# Antibody substitutions at an acidic loop of ketohydroxyglutarate aldolase

Two neighbouring aspartates in a loop posed the chemical problem at this site on bacterial ketohydroxyglutarate aldolase. Carboxylates are costly to take out of water, so a binder covering them has to supply polar partners while also fitting the nearby prolines and N-terminal methionine. All structures and binding effects described here were predicted by computation rather than measured.

Target sequence: MVNINITVDPEHVSTVADVADALRARGMQVEQVLQMGFITGSAPDDSLPALKSVHGVQSVDEDRGYRLPPPAADIQ

Starting antibody Fv: VH: QVQLVQSGAEVKKPGASVKVSCKAFGYTFTDSFIHWVRQAPGQGLEWVGYIYTEDGDTNYAQKFQGRVTMTRDTSISTAYMELSRLRSDDTAVYYCARKEIAELYYDIWGQGTMVTVSS VL: DIQMTQSPSSVSASVGDRVTIACRASESVDNFVNWYQQRPGKAPQLLIYAASSLYSGVPSRFSGSGSGTDFTLTINSLQPEDFATYYCQQLFDPPKTFGGGTKLEIK

The predicted pose of the binder on its target:
Amino acid sequence: MVNINITVDPEHVSTVADVADALRARGMQVEQVLQMGFITGSAPDDSLPALKSVHGVQSVDEDRGYRLPPPAADIQ
Amino acid sequence: QVQLVQSGAEVKKPGASVKVSCKAFGYTFTDSFIHWVRQAPGQGLEWVGYIYTEDGDTNYAQKFQGRVTMTRDTSISTAYMELSRLRSDDTAVYYCARKEIAELYYDIWGQGTMVTVSS
Amino acid sequence: DIQMTQSPSSVSASVGDRVTIACRASESVDNFVNWYQQRPGKAPQLLIYAASSLYSGVPSRFSGSGSGTDFTLTINSLQPEDFATYYCQQLFDPPKTFGGGTKLEIK
């Protein structure tokens, strides 16, 4: 499981709960759904490409749990 | 019509290398991971690693790290697994299996490639 | 590495019996567990994914349950074609480890 942060497209912020449901369907364990268009949680490593393709997702960023470097391994 | 077709059986001596191919038919190859799983005669299934076919990113089980290399050629929809410094306990059937990026399972498996390592 | 401990290693049963196979993960894997059937000389075939979801085309006599560390595969009313080896697999973290297998034999 990899800790991840989802940024929702500005036009989908009002429907962030629907985006979260679609992410759960792709294997994401959702922890927080924030009304500013951010969704936090975790997913299996081989599910990350699927999350990027969810309608309304602007970016998927890995939270590696260490301070350096920022998650540059996934250039969004 | 969706299928994975693997290369034929191999007989190798200890210390050699083997490269198994896995050709995809009937689907968009780059929308998937290819996972490799082996099975020694009379034994269970053992996960070897995966490759993401779009960008070539890999993950290997630690026991194979340094001996296994997984690659793909998207122009011919083919994944490869190369295992080096072979020893007799590498004797197994090697399977490739598709995991579509949107799914949580391996739905299509290749037929298996028997690799025999003997002196 | 997450260990998947499968039990029993073998079971003898008759056509029409109900069989339950257990799989235990060494740490929580949520619901990221799949079950496979393997007939001799064949590649494994998916039965159950996400602990309890039935794969398309799989007979409804197969069912899966569990979450966290304890998982079961149940076969209701065994048929002749069900005599095979069964494997669980966790997909939570790499290595995506399998259980040791359960061989289901005709009594």
């Amino acid at each position: 499981m990899v800790n991840i942060n989802i940024t929702v497209d500005p036009e989908h912020v009002s429907t962030v709960a629907d985006v979260a449901d679609a992410l759960r369907a792709r294997g994401m364990q959702v922890e927080q759904v924030l009304q500013m268009g951010f969704i936090t949680g975790s997913a299996p490593d081989d599910s990350l490409p699927a999350l990027k393709s969810v309608h309304g997702v602007q970016s998927v960023d890995e939270d590696r749990g260490y301070r350096l470097p920022p998650p540059a391994a996934d250039i969004q | 019509q969706v299928q994975l077709v693997q290369s034929g059986a191999e007989v190798k001596k200890p210390g050699a290398s083997v490269k198994v191919s896995c050709k995809a038919f009937g689907y968009t190859f780059t929308d998937s991971f290819i996972h490799w799983v082996r099975q020694a005669p009379g034994q269970g299934l053992e996960w070897v690693g995966y490759i993401y076919t779009e960008d070539g990113d890999t993950n290997y089980a630690q026991k194979f790290q340094g001996r296994v290399t997984m690659t793909r050629d998207t122009s011919i929809s083919t994944a490869y697994m190369e295992l080096s410094r072979l020893r007799s306990d590498d004797t197994a059937v090697y399977y490739c299996a598709r995991k579509e990026i949107a799914e949580l399972y391996y739905d299509i498996w290749g037929q298996g490639t028997m690799v025999t390592v003997s002196s | 590495d997450i260990q998947m401990t499968q039990s029993p290693s073998s079971v003898s049963a008759s056509v029409g019996d109900r069989v339950t196979i257990a799989c235990r993960a060494s740490e929580s894997v949520d619901n990221f567990v799949n079950w496979y059937q393997q007939r001799p000389g064949k590649a494994p075939q998916l039965l159950i994914y996400a602990a309890s979801s039935l794969y398309s085309g799989v007979p409804s006599r197969f069912s899966g349950s569990g979450s966290g560390t304890d998982f079961t595969l149940t076969i209701n009313s065994l048929q002749p074609e069900d005599f095979a080896t069964y494997y669980c697999q966790q997909l939570f973290d790499p290595p995506k480890t399998f259980g040791g297998g359960t061989k289901l034999e005709i009594k």

Numbering ran sequentially along each chain, and residues without a VH or VL label belonged to the target. The site comprised the loop from Pro44 to Asp46, helical Ser47, Pro49 and Ala50, and a flank around Met1, Gly27 and Gln29. Each mutant was made from and compared with the reference, the best design up to that point.

## Mutant 1: VH 99 and VL 94

VH lysine 99 to arginine was combined with VL proline 94 to lysine. The original lysine lay against target Asp46 and hydrogen-bonded to its backbone, while the proline touched Asp45.

The mutant was inferior by the score and was dropped. It could not be placed reliably on the target, so no contacts explained why extra positive charge failed to help beside an acidic loop.

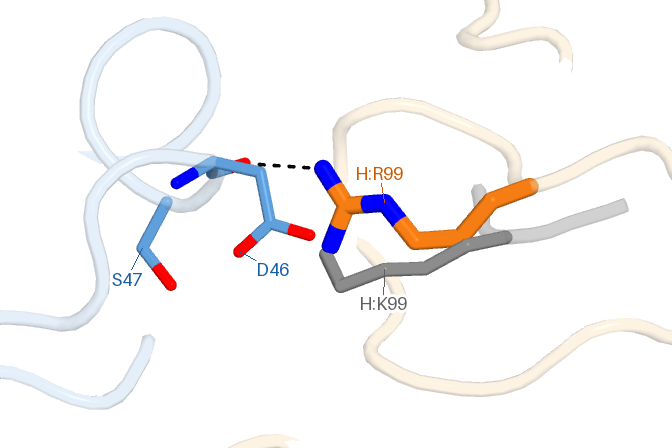
VH lysine 99 to arginine near target Asp46 and Ser47, with the old side chain gray, the new one orange and target residues blue. In every panel, a dashed line is a polar contact in that particular model; the text follows the consensus of the predictions, so the two can differ.

## Mutant 2: VH 50 and VH 52

The substitutions were VH tyrosine 50 to arginine and VH tyrosine 52 to tryptophan. VH Tyr50 covered both target aspartates and hydrogen-bonded to Asp45, and VH Tyr52 rested on Pro49.

By the score this pair was inferior, and the reference stood. VH Arg50 formed a salt bridge with Asp45 and VH Trp52 still met Pro49, but VH Asn59 lost its hydrogen bond to Asp45. The new charge pair may not have repaid the lost ring packing and polar contact.

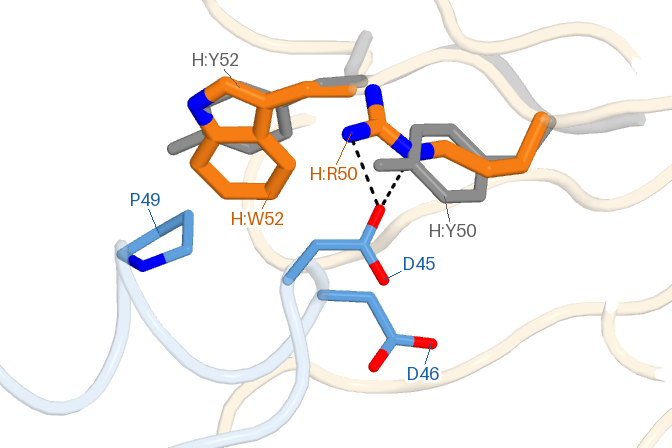
VH tyrosine 50 to arginine and VH tyrosine 52 to tryptophan, with target Asp45, Asp46 and Pro49.

## Mutant 3: VH 104 and VL 32

VH leucine 104 to valine accompanied VL phenylalanine 32 to tyrosine. The leucine touched target Gly27, and the phenylalanine spanned Met1, Gly27, Gln29 and Pro44.

The result was about level with the reference, which was kept. VL Tyr32 added hydrogen bonds to Gln29 and the Gly27 backbone, whereas the shorter VH Val104 made no lasting contact. A gain and a loss may have cancelled.

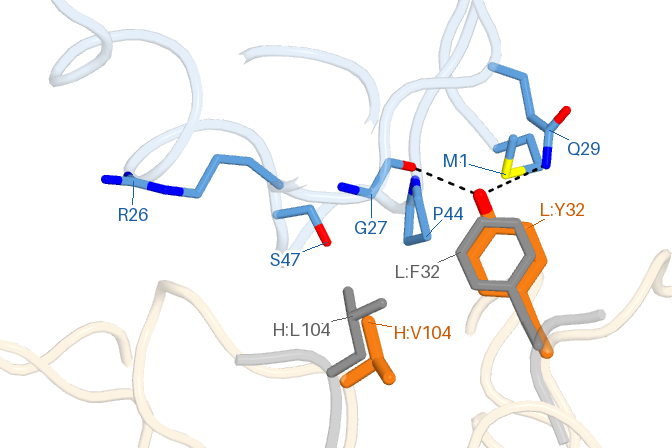
VL phenylalanine 32 to tyrosine and VH leucine 104 to valine, with target residues including Met1, Gly27, Gln29 and Pro44.

## Mutant 4: VL 92 and VL 94

CDR-L3 received VL phenylalanine 92 to alanine and VL proline 94 to serine. The phenylalanine lay against target Met1, their backbones hydrogen-bonded, and the proline touched Asp45.

This mutant was superior by the score and became the reference. VL Ala92 kept both Met1 interactions, and VL Ser94 hydrogen-bonded to Asp45. Giving the carboxylate a hydroxyl in place of a nonpolar ring plausibly helped, although the pair did not separate the two effects.

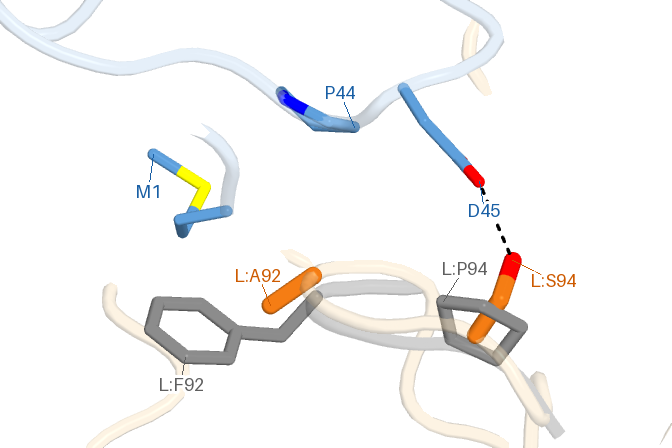
VL phenylalanine 92 to alanine and VL proline 94 to serine, with target Met1, Pro44 and Asp45.

## Mutant 5: VH 99 and VL 96

VH lysine 99 to arginine returned, now with VL lysine 96 to tyrosine. VH Lys99 engaged the target Asp46 backbone, and VL Lys96 formed salt bridges with both aspartates.

The combination was far inferior by the score and was discarded. No dependable binding geometry emerged. Tyrosine could not supply the lysine's charge, a likely cost, but the bulkier arginine may also have contributed.

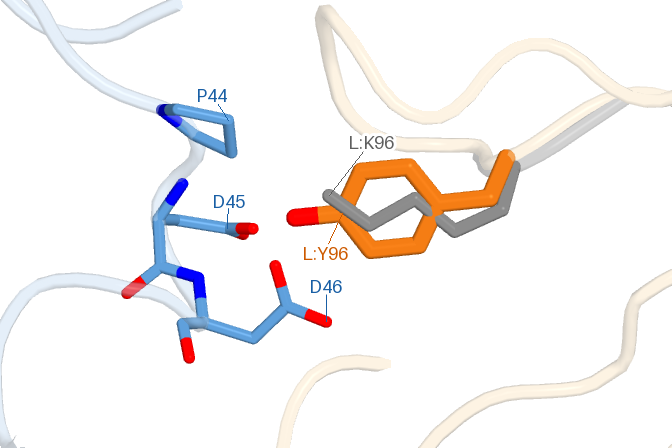
VL lysine 96 to tyrosine near target Pro44, Asp45 and Asp46, with the mutant laid onto the earlier design's pose.

## Mutant 6: VH 99 and VL 30

VH lysine 99 to asparagine was paired with VL aspartate 30 to threonine. The lysine reached target Asp46, and the aspartate lay against Gln29.

Far inferior by the score, this mutant was also set aside. VL Thr30 still met Gln29, but VH Asn99 only grazed Asp46, and VH His35 lost its hydrogen bond to that residue. Asparagine, short and neutral, probably could not sustain the network around Asp46.

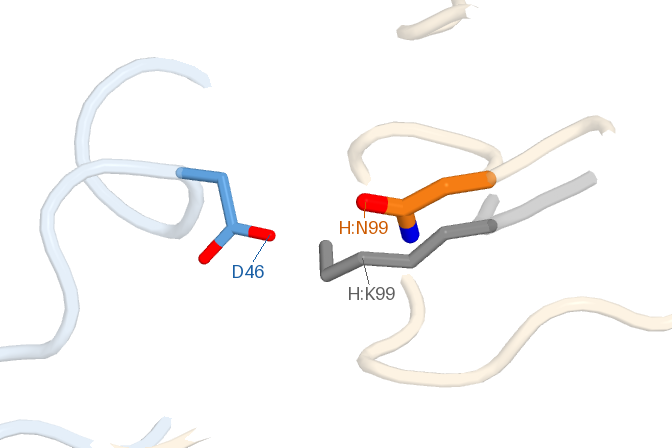
VH lysine 99 to asparagine beside target Asp46.

## Mutant 7: VH 59

VH asparagine 59 to histidine altered a CDR-H2 residue that hydrogen-bonded to target Asp45.

The score was essentially unchanged, and asparagine stayed. Histidine made the same bond, suggesting that either an amide or an imidazole could serve as the donor.

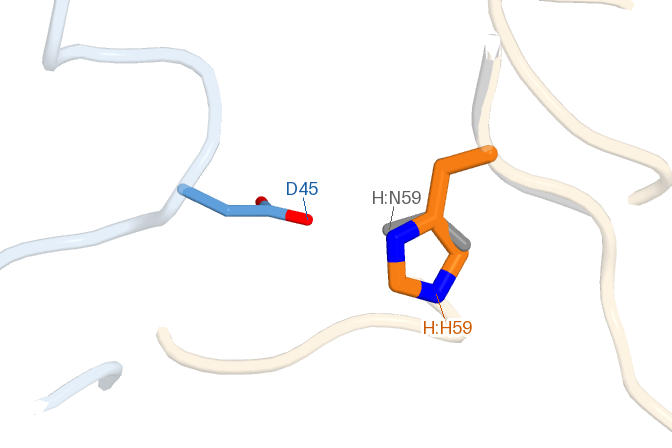
VH asparagine 59 to histidine beside target Asp45, with the old binder laid onto the new pose.

## Mutant 8: VH 33 and VL 94

VH phenylalanine 33 to leucine came with VL serine 94 to glycine. The ring lay against target Asp46 and Pro49, and the serine hydrogen-bonded to Asp45.

The pair proved far inferior by the score and was not kept. Its placement on the target was uncertain. Losing the flat aromatic face, the hydroxyl or both could have been responsible.

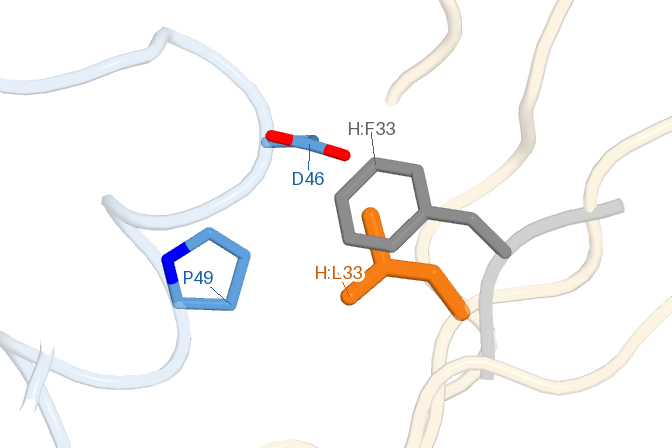
VH phenylalanine 33 to leucine, with target Asp46 and Pro49.

## Mutant 9: VL 92

VL alanine 92 to serine changed a residue that touched target Met1 and shared a backbone hydrogen bond with it.

The two designs were comparable by the score, so alanine remained. Serine lost the packing but preserved the bond, which implied that side-chain contact mattered little here.

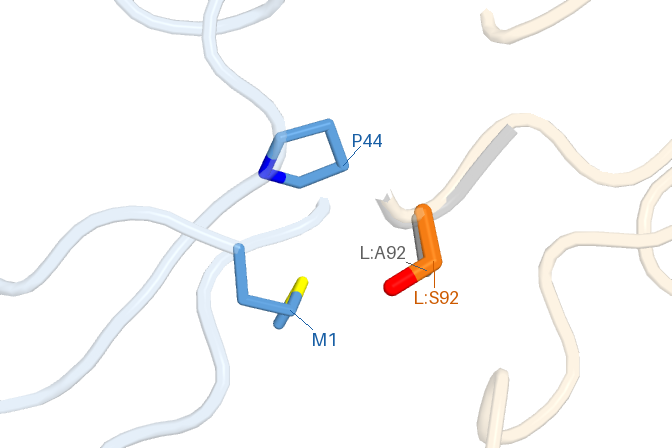
VL alanine 92 to serine, with target Met1 and Pro44.

## Mutant 10: VH 33

VH phenylalanine 33 to arginine replaced the ring against target Asp46 and Pro49 with a flexible, positive side chain.

Alone, this substitution was far inferior by the score, and phenylalanine was retained. The model gave no trustworthy arrangement of the complex. The position seemed to need nonpolar packing more than a countercharge for Asp46.

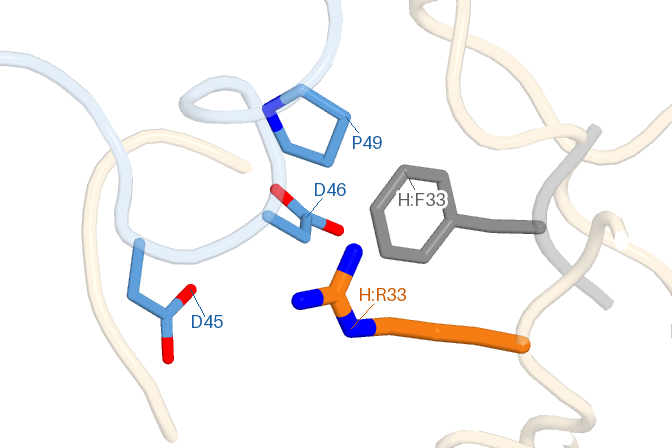
VH phenylalanine 33 to arginine, with target Asp45, Asp46 and Pro49.

## Mutant 11: VH 33 and VH 50

VH phenylalanine 33 to asparagine was joined by VH tyrosine 50 to threonine. Together the rings covered target Asp45, Asp46 and Pro49, and the tyrosine hydrogen-bonded to Asp45.

By the score the mutant was far inferior, leaving the reference in place. Its contacts could not be assigned with confidence, but two small polar residues probably could not fill the space the rings had occupied.

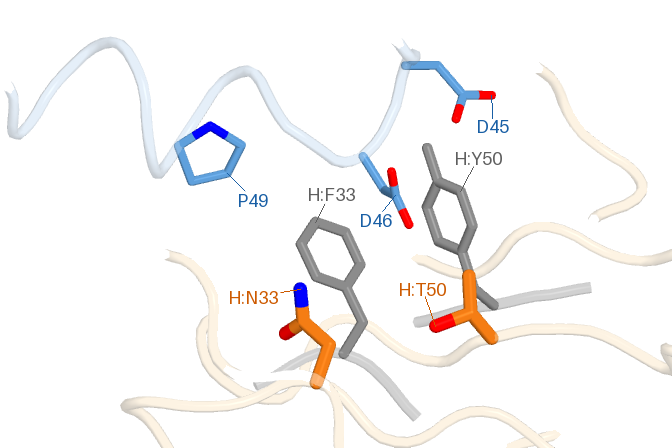
VH tyrosine 50 to threonine and VH phenylalanine 33 to asparagine, with target Asp45, Asp46 and Pro49.

## Mutant 12: VL 92 and VL 94

This mutant carried VL alanine 92 to phenylalanine and VL serine 94 to threonine. The old residues contacted target Met1 and Asp45, respectively.

It was inferior by the score and went no further. Both positions kept their interactions, and VL Asp30 even gained a hydrogen bond to Gln29, so the contacts did not explain the decline.

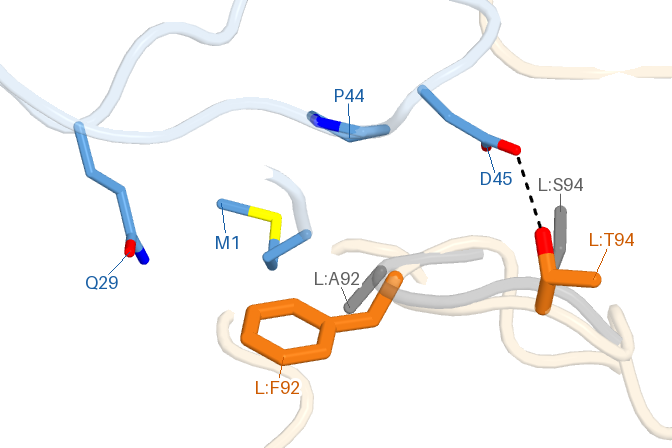
VL alanine 92 to phenylalanine and VL serine 94 to threonine, with target Met1, Gln29, Pro44 and Asp45.

## Mutant 13: VL 91

VL leucine 91 to serine shortened a side chain that only brushed target Pro44.

The substitution was superior by the score and joined VL Ala92 and VL Ser94 in the reference. Serine made only marginal contact with Pro44 and Asp46, too little to account for the gain. A small polar residue may simply have suited the acidic surroundings better.

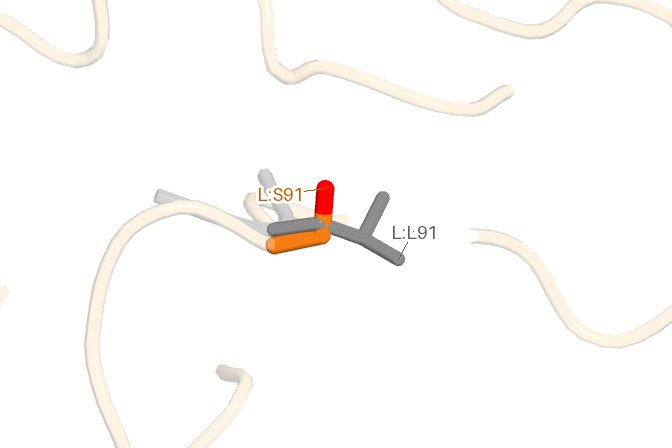
VL leucine 91 to serine, with no target residue close enough to be drawn.

## Mutant 14: VH 104

VH leucine 104 to aspartate changed a CDR-H3 residue that, in this reference, rested on target Pro44.

The mutant came out inferior by the score, and leucine stayed. VH Asp104 hydrogen-bonded to Ser47 but sat close to Asp46. Repulsion between the carboxylates likely outweighed the new bond.

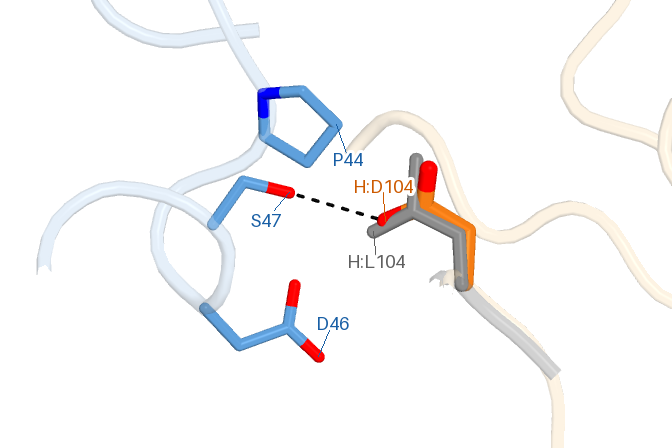
VH leucine 104 to aspartate, with target Pro44, Asp46 and Ser47.

## Mutant 15: VH 50 and VL 96

VH tyrosine 50 to arginine and VL lysine 96 to tyrosine exchanged the locations of a ring and a positive charge. Both old residues contacted target Asp45 and Asp46, the lysine through salt bridges.

The exchange was far inferior by the score and was rejected. VH Arg50 formed a salt bridge with Asp45, and VH Lys99 gained one with Asp46. VL Tyr96 touched Asp46 and hydrogen-bonded to the side chain and backbone of Asp45, while VL Ser94 lost its bond to Asp45. The placement of the charges apparently mattered more than the mere presence of salt bridges.

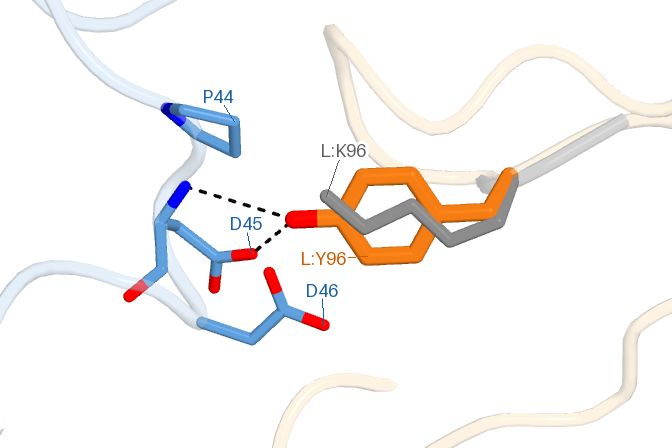
VL lysine 96 to tyrosine near target Pro44, Asp45 and Asp46, with the old binder laid onto the new pose.

## Mutant 16: VL 92

VL alanine 92 to phenylalanine was now made alone. The alanine still touched target Met1, with a hydrogen bond between their backbones.

The mutant roughly tied with the reference, which was retained. Phenylalanine preserved both interactions. This tolerance pointed to VL position 94 as the likelier cause of the changes in mutants 4 and 12, although neighbouring VL Ser91 had been absent then.

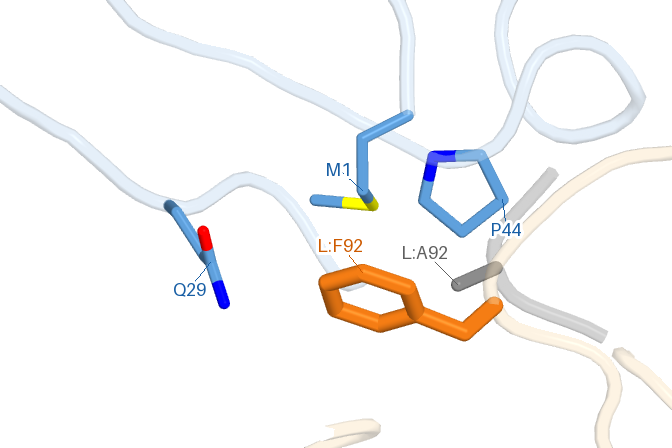
VL alanine 92 to phenylalanine, with target Met1, Gln29 and Pro44.

## Mutant 17: VL 30 and VL 33

CDR-L1 received VL aspartate 30 to tyrosine and VL valine 33 to leucine. The aspartate touched target Gln29, whereas the valine had no consistent target contact.

Superior by the score, this pair became the reference. VL Tyr30 reached Met1 as well as Gln29, and VL Leu33 still made no regular contact. The ring's wider coverage was a plausible cause, but an effect of leucine on loop shape could not be excluded.

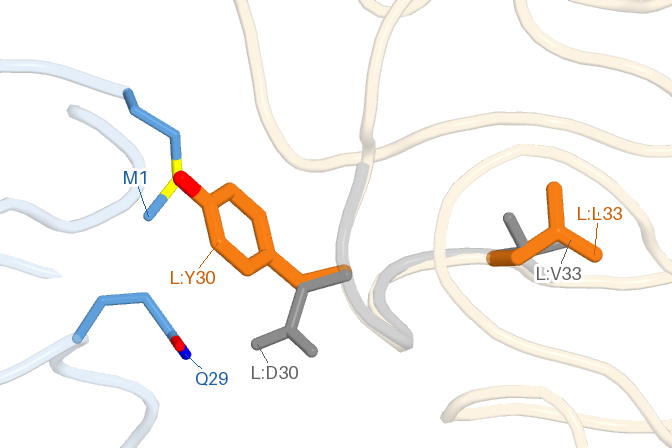
VL aspartate 30 to tyrosine and VL valine 33 to leucine, with target Met1 and Gln29 and the old binder laid onto the new pose.

## What the predictions favored

Mutant 17 was the best overall, far superior to the start by the score and with a confidently predicted interface. It differed from the start only in VL, at Tyr30, Leu33, Ser91, Ala92 and Ser94.

Final design: VH: QVQLVQSGAEVKKPGASVKVSCKAFGYTFTDSFIHWVRQAPGQGLEWVGYIYTEDGDTNYAQKFQGRVTMTRDTSISTAYMELSRLRSDDTAVYYCARKEIAELYYDIWGQGTMVTVSS VL: DIQMTQSPSSVSASVGDRVTIACRASESVYNFLNWYQQRPGKAPQLLIYAASSLYSGVPSRFSGSGSGTDFTLTINSLQPEDFATYYCQQSADSPKTFGGGTKLEIK

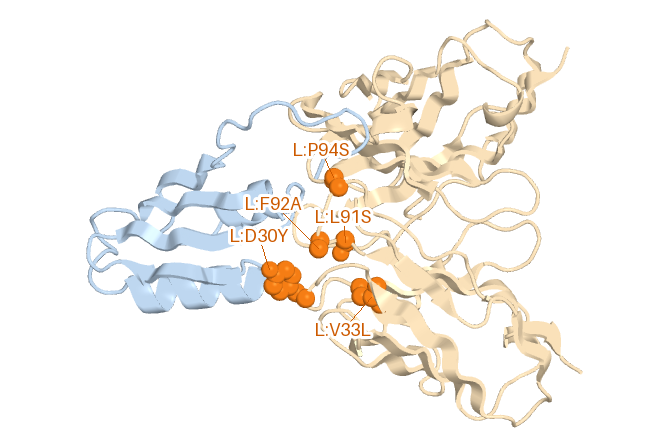
The whole final complex, with the target pale blue, the binder pale orange and side chains that differ from the start as orange spheres.

The predictions favored a binder that surrounded target Asp45 and Asp46 with well-placed donors. VL Lys96 bridged both carboxylates, VH Lys99 and VH His35 engaged Asp46, and VH Tyr50, VL Ser94 and asparagine or histidine at VH 59 hydrogen-bonded to Asp45. Nonpolar packing framed this centre, with aromatic VH Phe33 against Asp46 and Pro49, VH Tyr52 and VH Ile101 on Pro49, and VH Leu104 on Pro44.

Around target Met1, the favored design had aromatic rings at VL 30 and VL 32 and hydrogen bonds to the target backbone from VL Asp93 and VL 92, where side-chain size mattered little. Serine was preferred to leucine at VL 91.

The predictions argued against arginine at VH 33 and an acid at VH 104. They also disfavored every combination that replaced VH Phe33, VH Tyr50, VH Lys99 or VL Lys96. For this acidic loop, they favored lysines set among aromatic rings and neutral donors over additional positive charge.